# Binder changes against dihydromonapterin reductase

The target is dihydromonapterin reductase from Gammaproteobacteria.

Target sequence: MSKTIVITGVGKRLGYELSKALLKDGYQIVGTYRTEYPSLADLKELGAELYPVDFYQQTQVDDFISQLSNKYNVIRAIVHNASDWSADDSAHHNAAEIMQRMMTVHASVPYQMNLALQDKLRASGHADVIHISDYVAEKGSKKHIAYAASKAAMNNMTLSFASLLAPEIKVNTISPALLKFNPHDGEAYKEKAMAKALLPREAGFDEVIEGVKMLLDSRFMTGRNLQFDGGRHLR

Starting minibinder sequence: HSSSSDEDDEELRAILEEALQFLREQGLGDEDVAELAEGLAAVIANLESSGASEDEIVDDIVDAMEWANRHDNPEEILEFVAKYQ

Predicted starting complex, target first:
């Protein structure tokens, strides 16, 4: 039987590339998306089971968890990759709403899923929870305080869930910075963006994907944060 | 040092034009793109009156483009234009 990995936010970027890589490795992928992208058809063709879930609507979160619980007796891993962002001066939301939204997506939903699905993970005998965070959680941000705080909450949950869910379930964080430019990004922008890191280069998604695979294979890593940020936290 | 406003202006203009190209690739219509191009020209024309240094404006647009890239969402670039018009 194929081992089932749940990945949130599979429509683009890291979530899409990770899902594709793990499907090619023979995992069964259960993915969530909020926005329809052409990439979702590719994942479906590879055998992914895809669920539209808006994390800001609690009834949709409840229904998704219930569907997973009813359909899957064993879950090999959960990768919490779904993310949103907001600047603190957003034109669309006030300060209370911004904080509530960032905490919902990055803390509340992962917390609920980890608790509700822990027995499915434990049934694997060797399972993983991986929180996809952000290097700014350790560095801070002047313009994205609520976002950074919510990612720091996610990082703390890694420690708490690692303690709670051991020994069958390992819990770790991956904290990236900018991994990949758009295909047509200009050189002036790219030079400035790369200069923010001590290792000034485009990292790509592959190094992080290999990080995920290393965590899945590991028997001795839990409660850790793998920072793929080129040293941006020290700049 | 040898930093000049002409060289800094050229860098800022290049980055702002790249931001505009990103917005076109996100599917903004020609009218929206033209309005934003006028907004970007106003940013350059009003540098001293904005109350922000050119380095600060460059940092802000690079951050906006990075966030837009990471989230495939142009909103932070649009907010940058609104802030500095």

All structures and changes in binding described here are computational predictions, not measurements.

## Trial 1: Ala14 to Met and Met65 to Leu

Binder Ala14, in helix 1, only grazes target Ala188, while binder Met65, in helix 3, rests against target Tyr189. Changing them to Met and Leu, respectively, leaves the predicted stability of the complex about the same. Neither new side chain is placed reliably, so contacts offer no explanation. The starting sequence remains the working design.

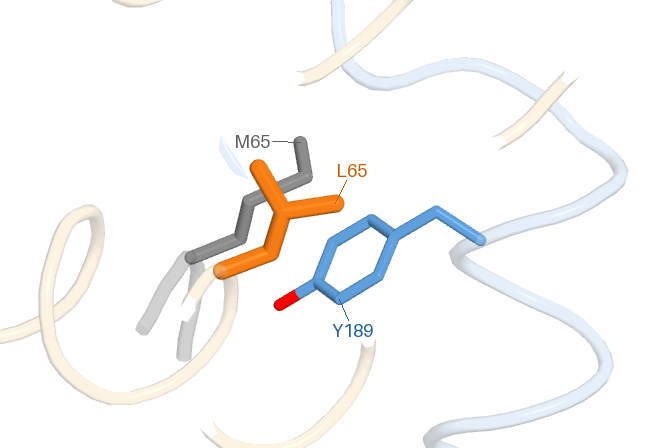
Met65 to Leu beside target Tyr189, with the old side chain in gray, the new one in orange and the target in blue. In every panel, a dashed line is a polar contact in that particular model; the discussion ignores those that don't recur across predictions.

## Trial 2: Asn73 to Leu

Asn73, in the binder loop between helices 3 and 4, lies against target Trp85. With Leu in its place, the binder is expected to underperform the working design, and Asn stays. The position of the leucine is uncertain. Asn adopts turn conformations that Leu tolerates less well, so the cost may lie in the shape of the loop.

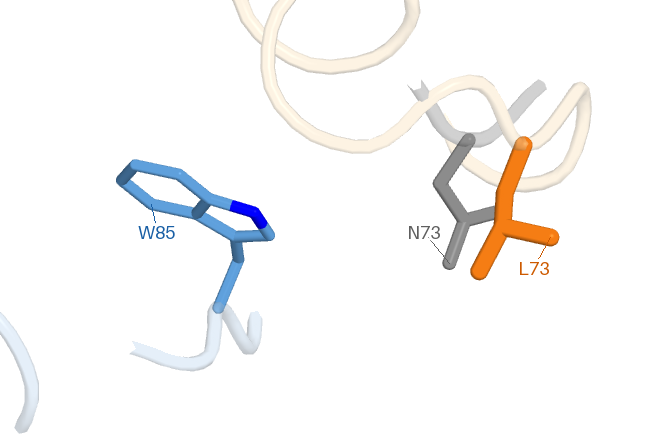
Asn73 to Leu beside target Trp85.

## Trial 3: Ile15 to Val

Ile15, in binder helix 1, contacts target Ala188. Shortening it to Val is predicted to be a wash, and the change is not kept. Although the valine cannot be located with confidence, the result suggests that the extra methyl group of Ile contributes little.

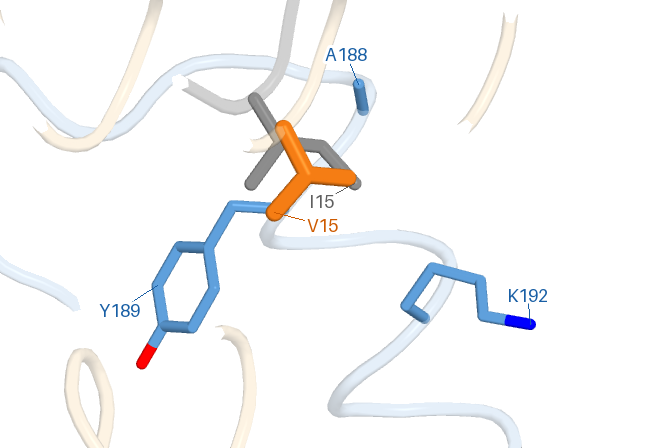
Ile15 to Val near target Ala188, Tyr189 and Lys192.

## Trial 4: Asp60 to Asn and Glu79 to Asp

Asp60, in binder helix 3, forms a salt bridge with target Lys143, and Glu79, in helix 4, sits near the like charge of target Asp89. Together, the changes make predicted binding neither tighter nor looser, and both are set aside. The new contacts are unresolved. Each change may matter little, or their effects may cancel.

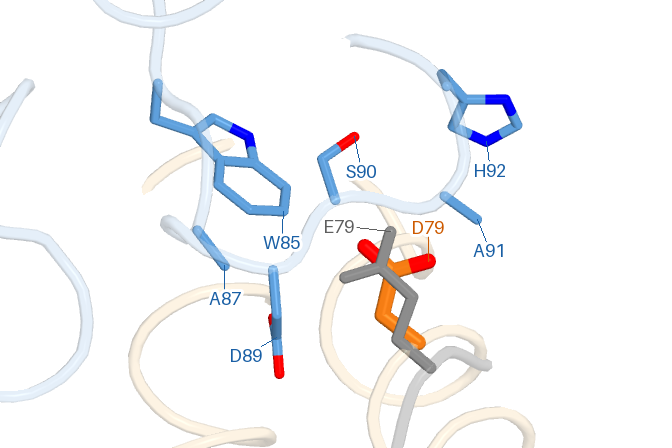
Glu79 to Asp near target Trp85, Asp89 and His92.

## Trial 5: Glu76 to Thr

Glu76, near the start of binder helix 4, leans on target Trp85 and hydrogen-bonds to target His144. Thr here gives a binder computed to be on par with the working design, so Glu stays. The threonine has no dependable placement, but the long acidic side chain appears dispensable.

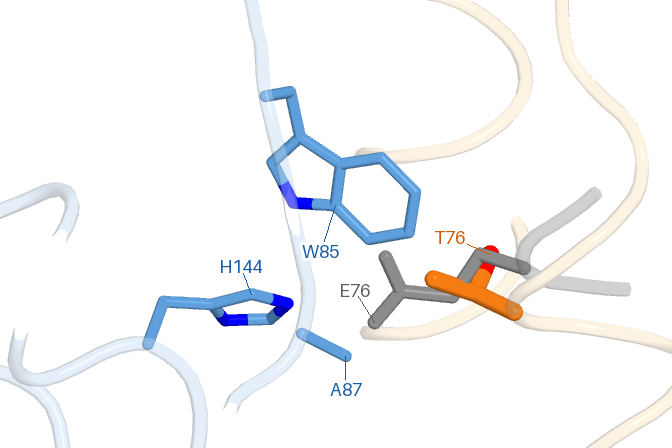
Glu76 to Thr near target Trp85, Ala87 and His144.

## Trial 6: Glu76 to Ala

The same binder glutamate, which touches target Trp85 and His144, is cut back to Ala. The change is predicted to be neutral for binding and is not adopted. Ala76 still reaches Trp85. Binder Trp67 gains a hydrogen bond to His144 and binder Glu66 meets target Tyr189, while binder Asn73 leaves Trp85. These gains may offset the lost contacts.

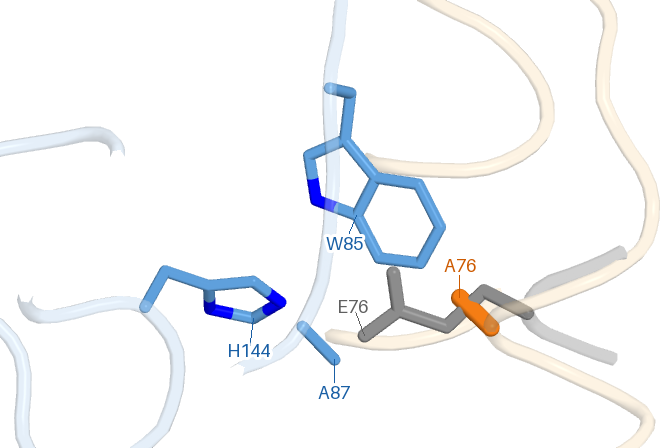
Glu76 to Ala near target Trp85, Ala87 and His144.

## Trial 7: Asn69 to Thr

Asn69, late in binder helix 3, hydrogen-bonds to target Asn182 and Asp185 and, through its backbone, to Arg13. Changing it to Thr stabilizes the modelled complex, and Thr69 enters the working design.

Thr69 keeps the backbone bond, packs against target Leu178 and hydrogen-bonds to target Tyr189. Binder Glu66 gains contact with target Tyr189 and Ala193, while binder Glu25 loses target His184. A compact side chain bearing both a methyl and a hydroxyl probably suits this partly nonpolar site.

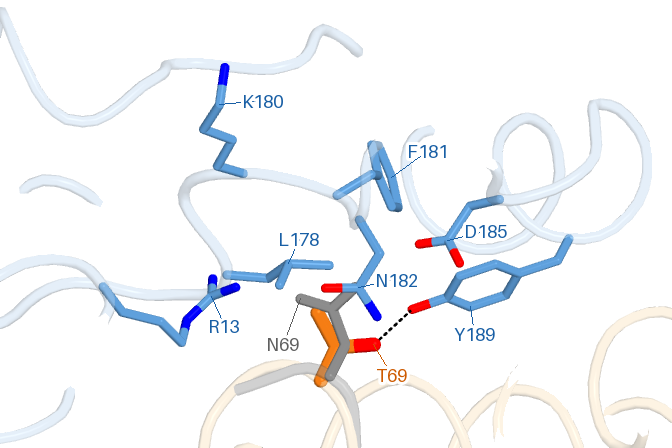
Asn69 to Thr among target Arg13, Leu178, Asn182, Asp185 and Tyr189.

## Trial 8: Met65 to Tyr and Glu66 to Gln

In binder helix 3, Met65 touches target Tyr189. Its neighbour Glu66 lies against target Leu178, Tyr189, Ala193 and Lys196 and forms salt bridges with Lys196 and Arg232. With both changes included, the binder is expected to fall behind the working design, and neither is kept.

The model leaves both new side chains poorly defined. Neutral Gln cannot form the salt bridges, a plausible cause, but the bulkier Tyr may also contribute.

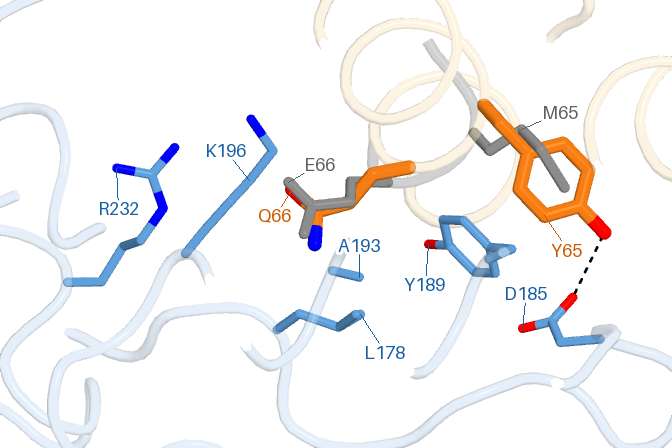
Met65 to Tyr and Glu66 to Gln near target Tyr189, Lys196 and Arg232.

## Trial 9: Glu66 to Asn and Thr69 to Phe

Binder Glu66 pairs with target Lys196 and Arg232, and binder Thr69 engages target Arg13, Leu178 and Tyr189. Replacing them with Asn and Phe is predicted to be a large setback, so the working design stands. No trustworthy geometry emerges for either residue. Asn removes charge and reach, and Phe may crowd the space that Thr fits, but the two effects cannot be separated.

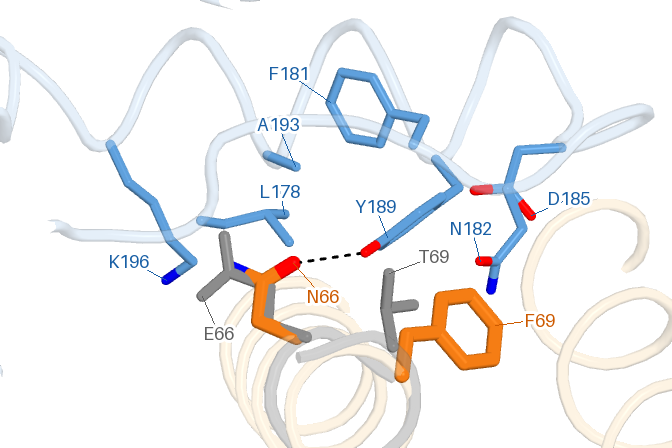
Glu66 to Asn and Thr69 to Phe near target Leu178, Phe181, Tyr189 and Lys196.

## Trial 10: Arg70 to Gln

Arg70, near the end of binder helix 3, forms a salt bridge with target Asp134, hydrogen-bonds to the backbone of target Pro176 and touches the adjacent Ala177 and Leu178. Gln makes the design a tighter binder in the prediction and is carried forward.

Gln70 retains only the Leu178 contact, while binder Glu76 gains packing against target His144. The contacts do not readily explain the gain. One possibility is that a large positive side chain is costly so close to target Arg13.

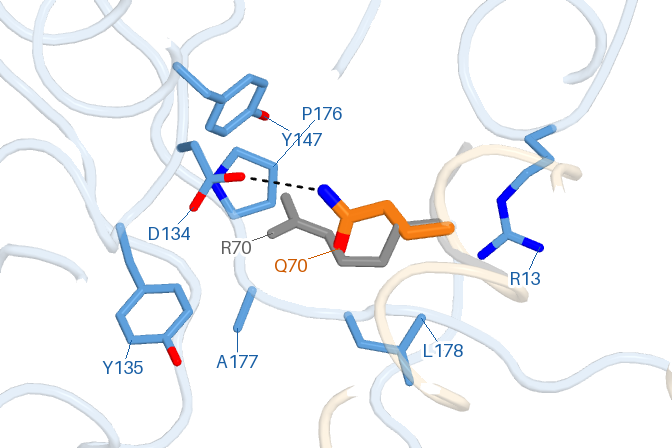
Arg70 to Gln near target Arg13, Asp134, Pro176 and Leu178.

## Trial 11: Glu76 to Pro

Binder Glu76 now rests on target Trp85 and His144 and hydrogen-bonds to the latter. Pro at this position yields a better predicted binder and joins the working design.

Pro76 stays against Trp85, though binder Asn73 loses that contact. In this model the backbones of binder Thr69 and Gln70 pick up hydrogen bonds to target Arg13, and Gln70 also bonds to target Tyr147. Since Thr and Ala are neutral in an earlier background, the benefit may come from proline stiffening the start of helix 4 more than from removal of the charge.

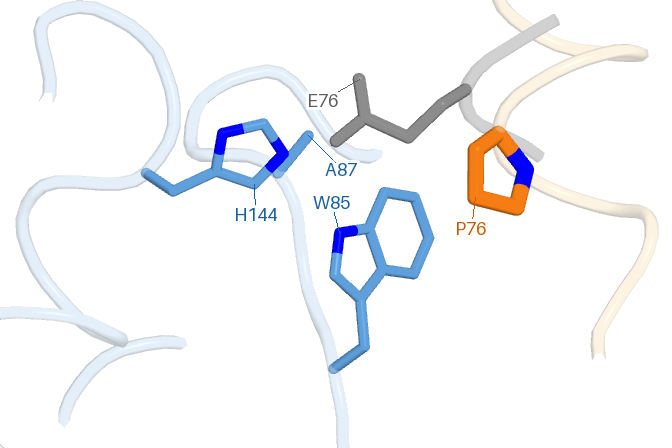
Glu76 to Pro near target Trp85, Ala87 and His144.

## Trial 12: Phe22 to Tyr and Gln70 to Glu

Phe22, in binder helix 1, contacts target Asp185. Binder Gln70 hydrogen-bonds to target Asp134 and Tyr147 and, by its backbone, to Arg13. The pair of changes is computed to be detrimental to binding and is dropped.

Tyr22 only brushes target Asn182 and Asp185. Glu70 keeps the backbone bond and adds a salt bridge to Arg13, but loses the bonds to Asp134 and Tyr147. Binder His71 also trades target Tyr147 for Ser83. Repulsion from Asp134 may outweigh the new bridge, although looser packing at position 22 could share the blame.

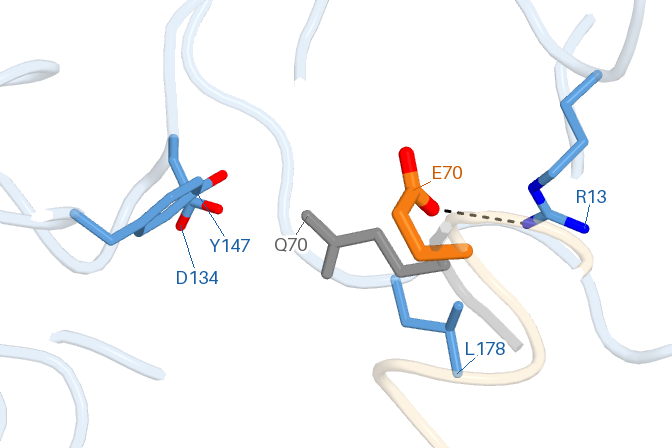
Gln70 to Glu near target Arg13, Asp134, Tyr147 and Leu178.

## Trial 13: Glu25 to Asn and His71 to Phe

Glu25, in binder helix 1, touches target His184. His71, at the end of binder helix 3, lies against target Trp85 and Tyr147, with its backbone bonded to Lys12. The combined changes stabilize the predicted complex, and both are kept.

Asn25 makes no lasting target contact. Phe71 preserves the contacts of the histidine and adds target Ser83 and Asp84, while binder Gln70 loses its bond to Tyr147. A larger, nonpolar ring plausibly fills this aromatic site better, but the trial does not isolate its effect.

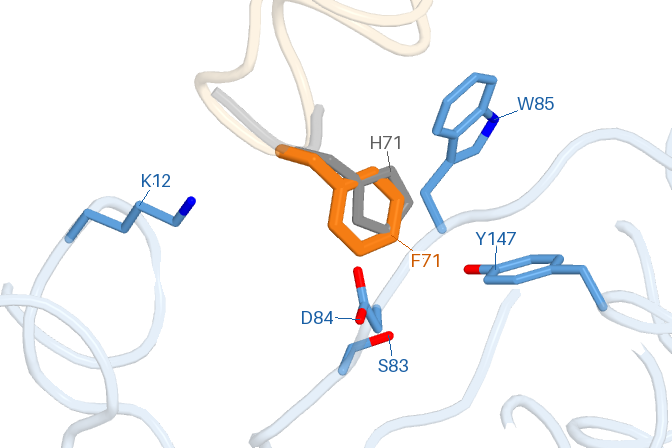
His71 to Phe among target Lys12, Ser83, Asp84, Trp85 and Tyr147.

## Trial 14: Asp60 to Met and Asp63 to Glu

Asp60 and Asp63, a turn apart in binder helix 3, both form salt bridges with target Lys143. With Met60 and Glu63, the binder is expected to outbind the working design, and both are adopted.

Glu63 maintains its bridge, whereas Met60 hardly reaches the lysine. Binder Ile15, Phe22 and Lys83 gain packing against target Tyr189, Asp185 and Asp89, respectively. A single longer acid may satisfy Lys143 while letting the binder settle more favorably, though either change could be responsible.

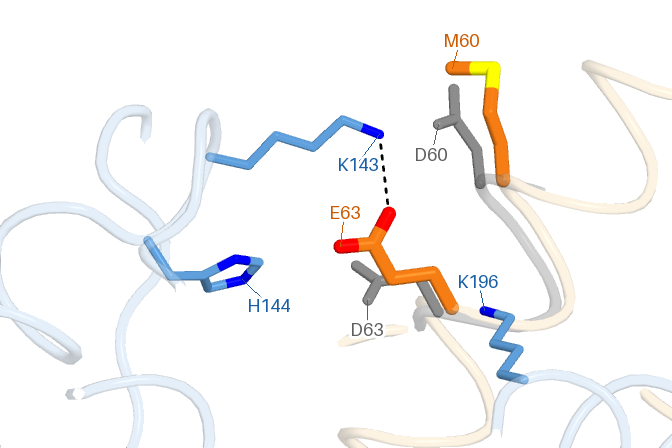
Asp60 to Met and Asp63 to Glu near target Lys143, His144 and Lys196.

## Trial 15: Met60 to Tyr and Thr69 to Gln

Binder Met60 skims target Lys143. Binder Thr69 sits against target Leu178 and Phe181 and bonds to Tyr189 and, through its backbone, Arg13. Changing them to Tyr and Gln is a large predicted setback, and neither is kept.

Tyr60 remains at the margin. Gln69 keeps the partners of the threonine, adding packing against Tyr189 and a hydrogen bond to target Asp185. However, binder Phe22 loses Asp185, and the backbone of binder Met65 loses its bond to Tyr189. The longer Gln may win its contacts by displacing neighbours, though a cost from Tyr60 cannot be excluded.

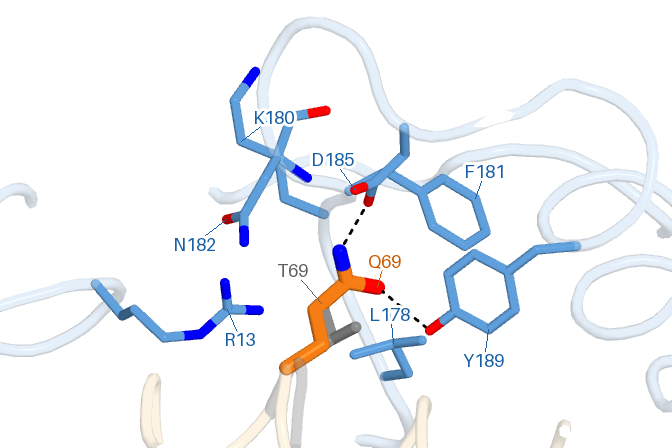
Thr69 to Gln among target Arg13, Leu178, Phe181, Asp185 and Tyr189.

## The final design and what the target favors

The best design comes from trial 14 and is predicted to bind far better than the start. It carries Glu25 to Asn, Asp60 to Met, Asp63 to Glu, Asn69 to Thr, Arg70 to Gln, His71 to Phe and Glu76 to Pro.

Final sequence: HSSSSDEDDEELRAILEEALQFLRNQGLGDEDVAELAEGLAAVIANLESSGASEDEIVDMIVEAMEWATQFDNPEPILEFVAKYQ

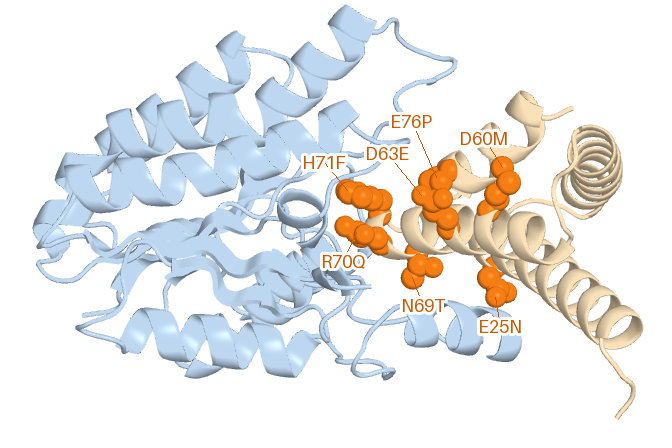
The final complex, with the target in pale blue, the binder in pale orange and the changed side chains as orange spheres.

Binder helix 3 carries most of this confidently modelled interface. The predictions favor compact Thr at position 69, against target Leu178, Phe181 and Tyr189, and neutral, polar Gln at 70, which bonds to target Asp134 and Tyr147 in the final model. Single changes support both, as well as Pro at 76. Paired changes suggest a nonpolar aromatic ring at 71, which joins binder Trp67 against target Trp85 and Tyr147, and Glu at 63 and 66, facing target Lys143, Lys196 and Arg232.

Untested binder residues also contribute contacts: Glu11, Asp55 and Asp59 pair with target Lys192, Val58 and Val62 pack against it, and Glu18 bonds to the target backbone from Glu187 to Tyr189.

The predictions disfavor Leu at binder position 73 and Arg at 70. On the less certain evidence of paired changes, they also disfavor an acid at 70, loss of the charge at 66 and especially a long or bulky side chain at 69.